# Mutations in an antibody Fv modelled against ThiS

Target, thiamine biosynthesis protein ThiS from Ignatzschineriaceae: MEIVINGEKVAIARDIDNIAVLIDHLDLQNRRFFIVEKNREVVKKEDYATTAVVAGDQFEIVHFVGGG

Starting Fv: VH: QVQLVQSGAEVKKPGASVKVSCKAFGYTETILIFHWVRQAPGQGLEWVGWINTVLGITNYAQKFQGRVTMTRDTSISTAYMELSRLRSDDTAVYYCARLYYRTRALDIWGQGTMVTVSS VL: DIQMTQSPSSVSASVGDRVTIACRASESISSNLNWYQQRPGKAPQLLIYAASSLQSGVPSRFSGSGSGTDFTLTINSLQPEDFATYYCQQYKDDPWTFGGGTKLEIK

The site combined exposed hydrophobic residues on the target's strands (I5, V10, I12, I61) with the end of a helix (D24, H25, L26) and adjoining loops (D15, D27, L28). In the starting model, CDR-H1 lay along V10 to A13 and reached the helix, CDR-H2 covered the patch around I5, L28 and I61, and CDR-H3 presented arginines to the three aspartates.

HC and LC denote the antibody's heavy and light chains, each numbered sequentially. All structures and changes in binding were computed, with none determined by experiment. Each step mutated the parent sequence, the best design up to that point.

## Step 1: HC N52F + HC I57L

HC N52 hydrogen-bonded to the backbone of target L26, and HC I57 rested against target H63. The double mutant was predicted to bind far worse and could not be placed reliably on the target. Phenylalanine cannot make the asparagine's hydrogen bond, a plausible cause, although the leucine may have contributed.

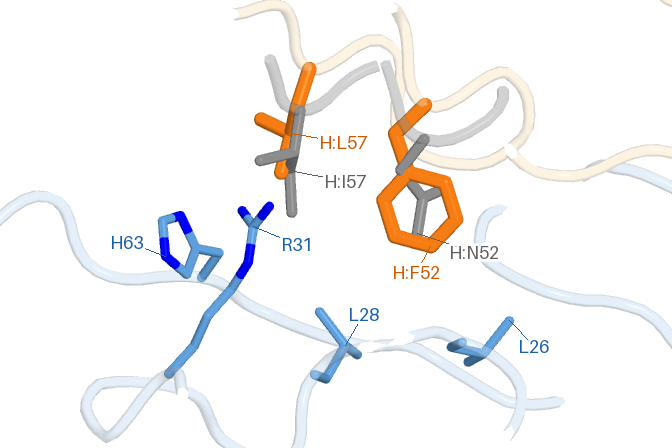
HC N52F + HC I57L near target L26, L28, R31 and H63, with old side chains gray, new ones orange and target residues blue. The close-ups each come from a single predicted structure, whose polar contacts are dashed; the description keeps to bonds found in a majority of the models.

## Step 2: HC T30I + HC T58K

HC T30 touched target V10 and hydrogen-bonded to the A11 backbone through both main chain and side chain; HC T58 only grazed target R31. These mutations were expected to reduce affinity sharply, and no dependable complex emerged. Isoleucine keeps threonine's branching but lacks the hydroxyl, which may have helped align the loop with the target strand.

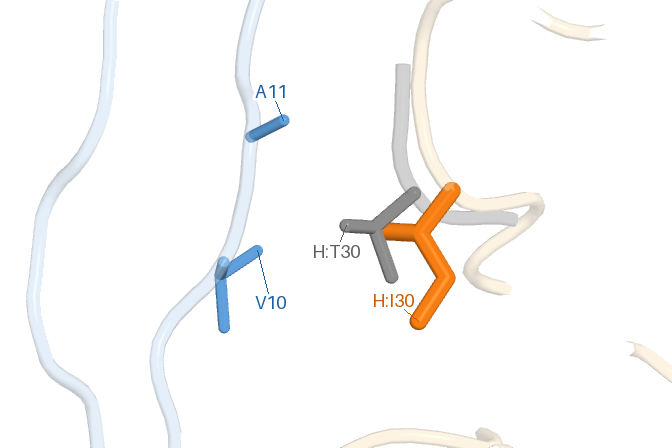
HC T30I beside target V10 and A11.

## Step 3: HC Y101Q + LC Y91R

HC Y101 hydrogen-bonded to target D15 and lay against I16 and H25, while LC Y91 had no persistent target contact. The variant was a better predicted binder and became the parent sequence. HC Q101 still touched target H25 and now hydrogen-bonded to its backbone; LC R91 stayed off the interface. Either the new bond or an indirect light-chain effect could have accounted for the gain.

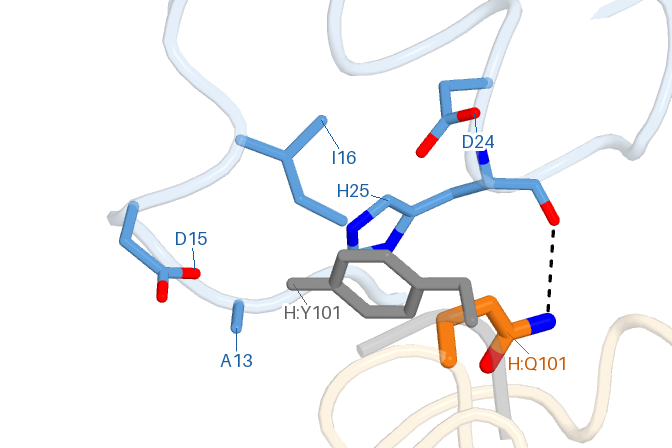
HC Y101Q among target D15, I16, D24 and H25.

## Step 4: HC E29Y + HC L99P

HC E29 leaned on target I12 and A13, and HC L99 made no lasting contact. Predicted affinity was essentially unchanged, so the parent sequence was kept. HC Y29 additionally reached target A11, and contacts formed elsewhere with target D24, L26 and D27, but HC Q101 lost its hold on target H25. Gains and losses may have cancelled.

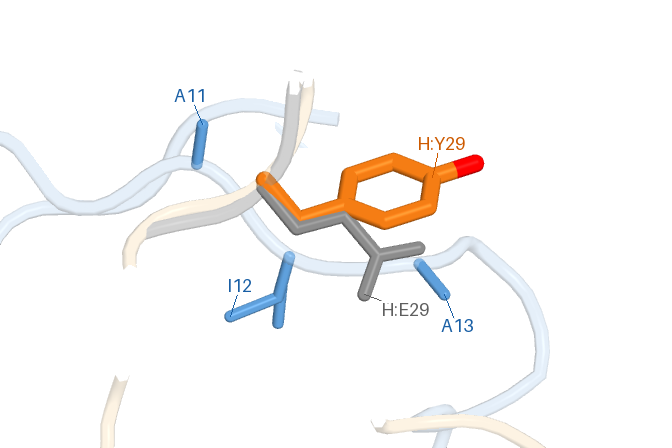
HC E29Y alongside target A11, I12 and A13.

## Step 5: HC L55H + HC Q101T

HC L55 sat against target L28 and I61, while HC Q101 engaged target H25. The result was a far poorer predicted binder, with no well-defined placement. Polar histidine probably suited the hydrophobic patch badly, and threonine may have been too short to reach the target H25 backbone.

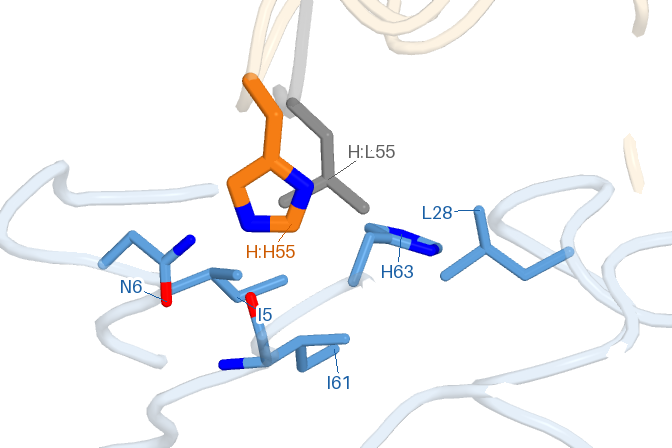
HC L55H with target I5, L28, I61 and H63.

## Step 6: HC V54I + HC Q101E

HC V54 contacted target I5, V10 and L26, and HC Q101 bonded to the target H25 backbone. This pair was predicted to bind worse. HC I54 kept the same partners, whereas HC E101 touched target H25 without the hydrogen bond. Glutamate lacks the amide donor and brings negative charge to an acidic region, making it the likelier cause.

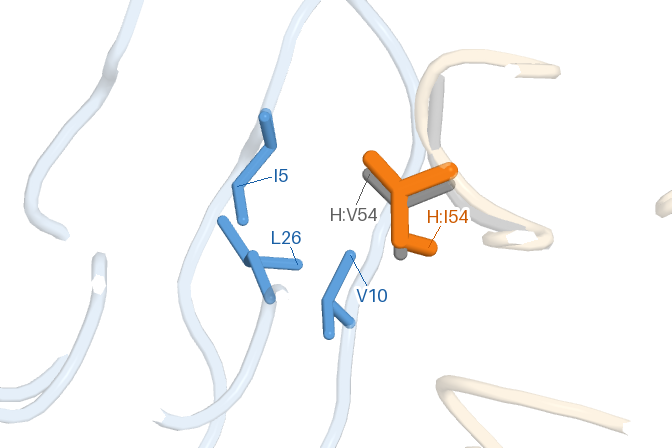
HC V54I facing target I5, V10 and L26.

## Step 7: HC E29V + HC T30L

HC E29 and T30 together followed the target from V10 to A13, with the threonine bonded to target A11. A large reduction in affinity was expected from replacing them, and the modelled orientation was unreliable. As in step 2, removal of the threonine hydroxyl was a possible reason, though neither step tested it alone.

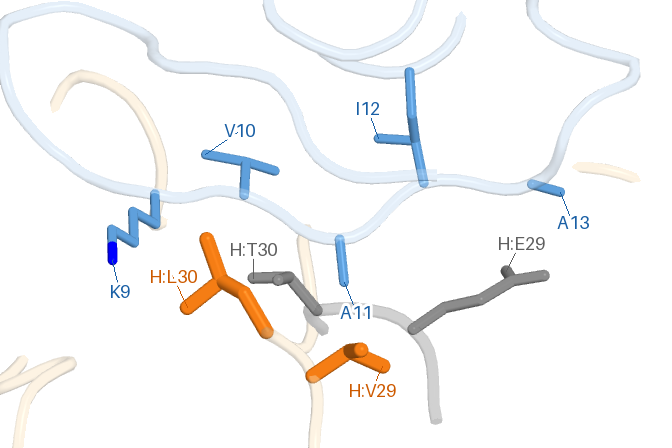
HC E29V + HC T30L, overlaid on the parent complex, with target K9 to A13.

## Step 8: HC W50V + LC D94E

HC W50 brushed target D27 and R31, and LC D94 had no regular partner on the target. The mutations were expected to enhance affinity, and both were carried forward. HC V50 made no consistent contact, LC E94 approached the like-charged target D27, and HC V54 lost contact with target L26. These contacts did not explain the improvement.

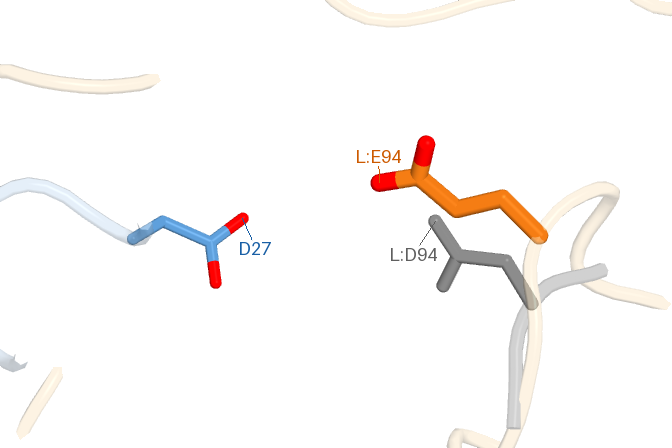
LC D94E near target D27.

## Step 9: HC L55V + HC I57V

HC L55 covered target L28 and I61, next to HC I57 on target H63. Shortening both gave a poorer predicted binder. The valines retained those partners, and salt bridges appeared from HC R104 to target D27 and from LC E94 to target R31. The smaller side chains probably filled the patch less completely, a loss the added charge pairs did not offset.

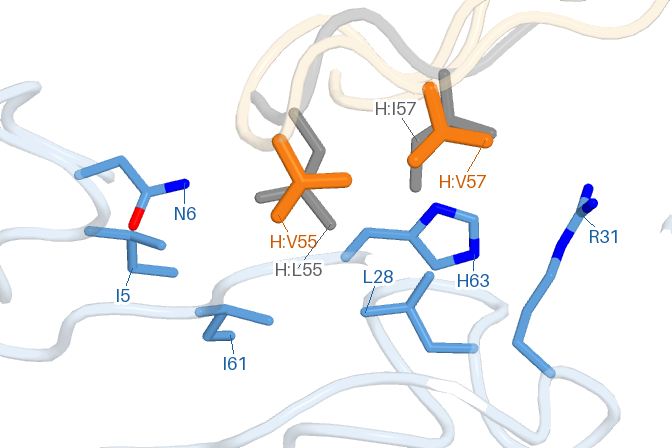
HC L55V + HC I57V with target L28, R31, I61 and H63.

## Step 10: HC L55F + HC R102N

HC L55 touched target L28 and I61, and HC R102 formed a salt bridge with target D15. The variant was predicted to bind much worse. HC F55 also reached target L26, but HC V54 came away from target V10, and HC N102 found no stable partner. Both the lost salt bridge and crowding by the ring could have contributed.

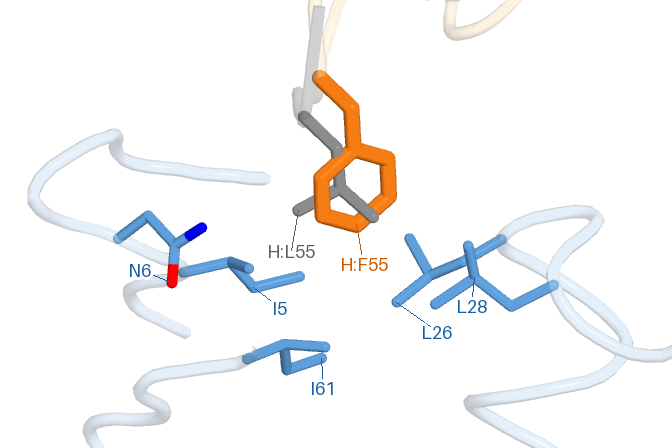
HC L55F among target I5, L26, L28 and I61.

## Step 11: HC E29M + HC L55R

In this parent sequence, HC E29 contacted target A13, and HC L55 remained on target L28 and I61. The mutant was a much poorer predicted binder whose position on the target was uncertain. Placing a charged arginine against hydrophobic residues seemed the more probable liability.

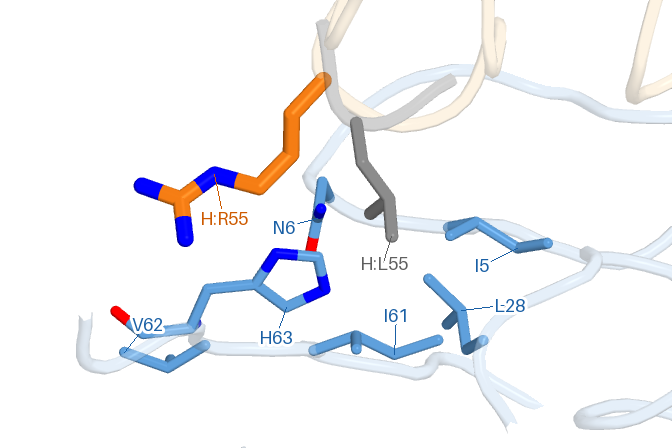
HC L55R near target I5, L28, I61 and H63.

## Step 12: HC I33G + HC Q101Y

HC I33 lay against target D27, and HC Q101 against target H25, bonded to its backbone. The mutations were expected to reduce affinity greatly, and no trustworthy binding geometry was found. Since the starting Fv had accommodated tyrosine at HC 101, suspicion fell on glycine, which removes a packing side chain and may have loosened CDR-H1.

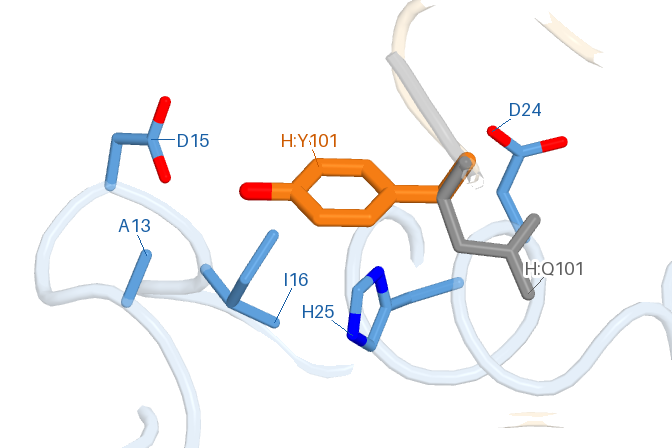
HC Q101Y, overlaid on the parent complex, with target D15, I16, D24 and H25.

## Step 13: HC E29L + HC L32Y

HC E29 met target A13, while HC L32 rested on target H25 and L26. This design was predicted to bind far worse. HC L29 shifted to target K9 and made a main-chain hydrogen bond with A11, HC Y32 added target V10, and HC T74 reached target E8. The bulky tyrosine may have displaced the loop, so that the new contacts reflected a less favorable fit.

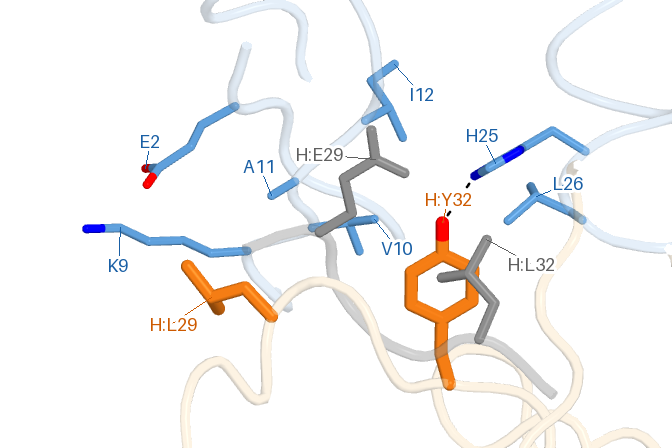
HC E29L + HC L32Y with target K9, V10, A11, H25 and L26.

## Step 14: HC L55F + LC E94D

HC L55 occupied its place on target L28 and I61, and LC E94 lay close to target D27. Mutating them produced a poorer predicted binder. LC D94 no longer approached the like charge, and HC F55 added target I5 and L26, but HC V54 again lost target V10. That loss in both phenylalanine variants suggested that the ring disturbed its neighbor. The steeper decline in step 10 was consistent with a useful role for HC R102.

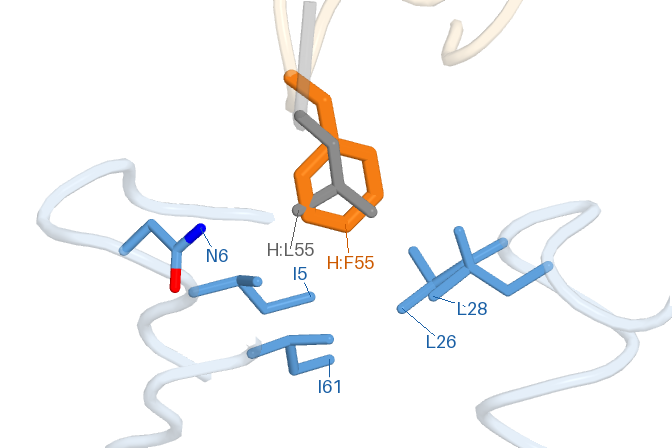
HC L55F beside target I5, N6, L26, L28 and I61.

## Step 15: HC I57Q + HC R102L

HC I57 contacted target H63, and HC R102 paired with target D15. The replacements were expected to reduce affinity severely and left the complex poorly defined. Leucine cannot form a salt bridge, and glutamine makes a nonpolar contact residue polar; either could have been responsible.

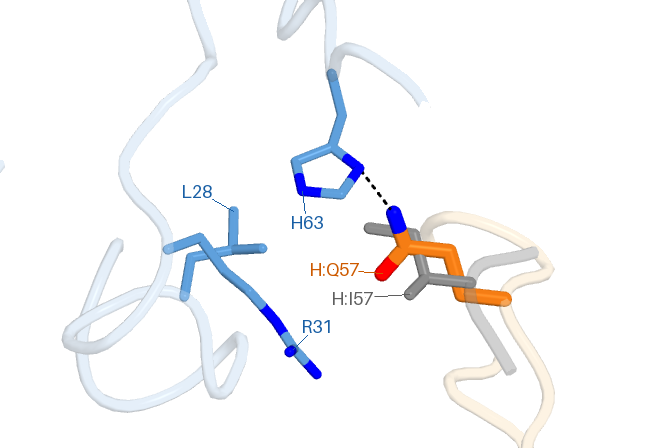
HC I57Q near target L28, R31 and H63.

## Step 16: HC L32P + HC Q101Y

HC L32 touched target H25 and L26, and HC Q101 held its backbone bond to target H25. The variant was predicted to bind better and became the new parent sequence. HC P32 stayed on target H25, while HC Y101 spread across target I16, V21, D24 and H25. HC V54 regained target L26, and HC L99 reached target D27. A compact, rigid proline may have let the loops settle while the aromatic ring covered the helix, but their contributions were not separated.

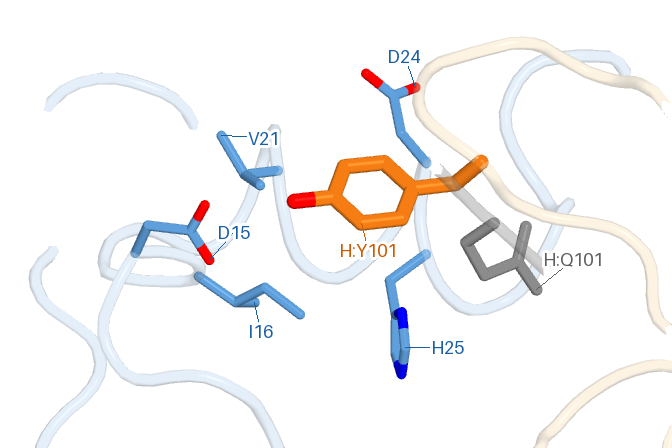
HC Q101Y with target I16, V21, D24 and H25.

## Step 17: HC T28M + HC P32Q

HC T28 made only glancing contact with target A11, and HC P32 sat on target H25. The outcome was a far poorer predicted binder. HC M28 remained peripheral, whereas HC Q32 hydrogen-bonded to target H25 and touched both H25 and L26. The contacts offered no clear explanation, although lost rigidity or the cost of burying an amide may have mattered.

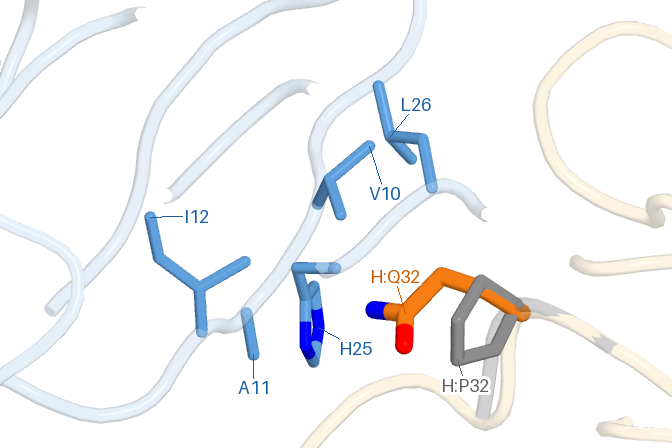
HC P32Q among target V10, I12, H25 and L26.

## Step 18: HC I33S + HC L99N

HC I33 lay on target L26 and D27, and HC L99 also touched target D27. The polar replacements were predicted to bind worse. Both hydrogen-bonded to target D27, as did HC H35. HC P32 gained target L26, LC K92 bonded to target N30, and LC E94 no longer lay near target D27, but HC V54 lost target V10. The new bonds perhaps failed to repay the removal of water from the aspartate and the loss of nonpolar bulk.

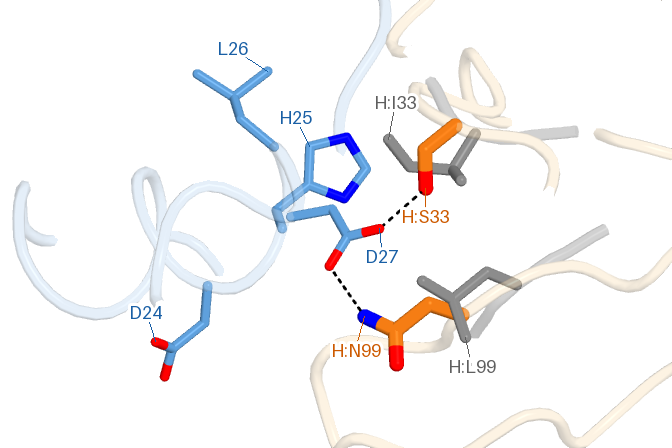
HC I33S + HC L99N beside target D24 to D27.

## The resulting design

The best design overall was that of step 16: VH: QVQLVQSGAEVKKPGASVKVSCKAFGYTETIPIFHWVRQAPGQGLEWVGVINTVLGITNYAQKFQGRVTMTRDTSISTAYMELSRLRSDDTAVYYCARLYYRTRALDIWGQGTMVTVSS VL: DIQMTQSPSSVSASVGDRVTIACRASESISSNLNWYQQRPGKAPQLLIYAASSLQSGVPSRFSGSGSGTDFTLTINSLQPEDFATYYCQQRKDEPWTFGGGTKLEIK

It carried HC L32P + HC W50V + LC Y91R + LC D94E, with HC 101 back at its original tyrosine. It was predicted to bind far better than the starting Fv, with moderate confidence in the modelled interface.

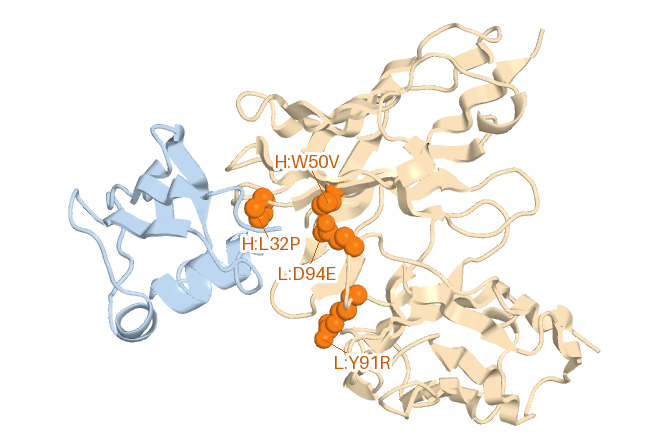
The whole final complex, with the target pale blue, the Fv pale orange and side chains that differ from the start as orange spheres.

## What the predictions favored against ThiS

The heavy chain carried the interface. The predictions favored keeping small polar residues that bond to the target backbone, HC T30 at target A11 and HC N52 at target L26. Over target I5, V10, L28, I61 and H63, they favored the aliphatic set HC V54, L55 and I57. Every variant that replaced HC L55, whether with a smaller, aromatic, polar or charged residue, was a poorer predicted binder.

Around the target helix, the preferred combination was compact HC P32, nonpolar HC I33 and L99, and aromatic HC Y101, although glutamine at HC 101 also appeared in improved designs. Positively charged HC R102 complemented target D15. HC V50, LC R91 and LC E94 accompanied predicted gains that their contacts did not explain.

The models argued against removing the backbone-binding side chains or the salt bridge to target D15, and against tyrosine or glutamine at HC 32 and glycine or serine at HC 33. Additional contacts and hydrogen bonds were often no advantage when existing packing was disturbed. Because all mutations came in pairs, these single-position preferences remained inferences.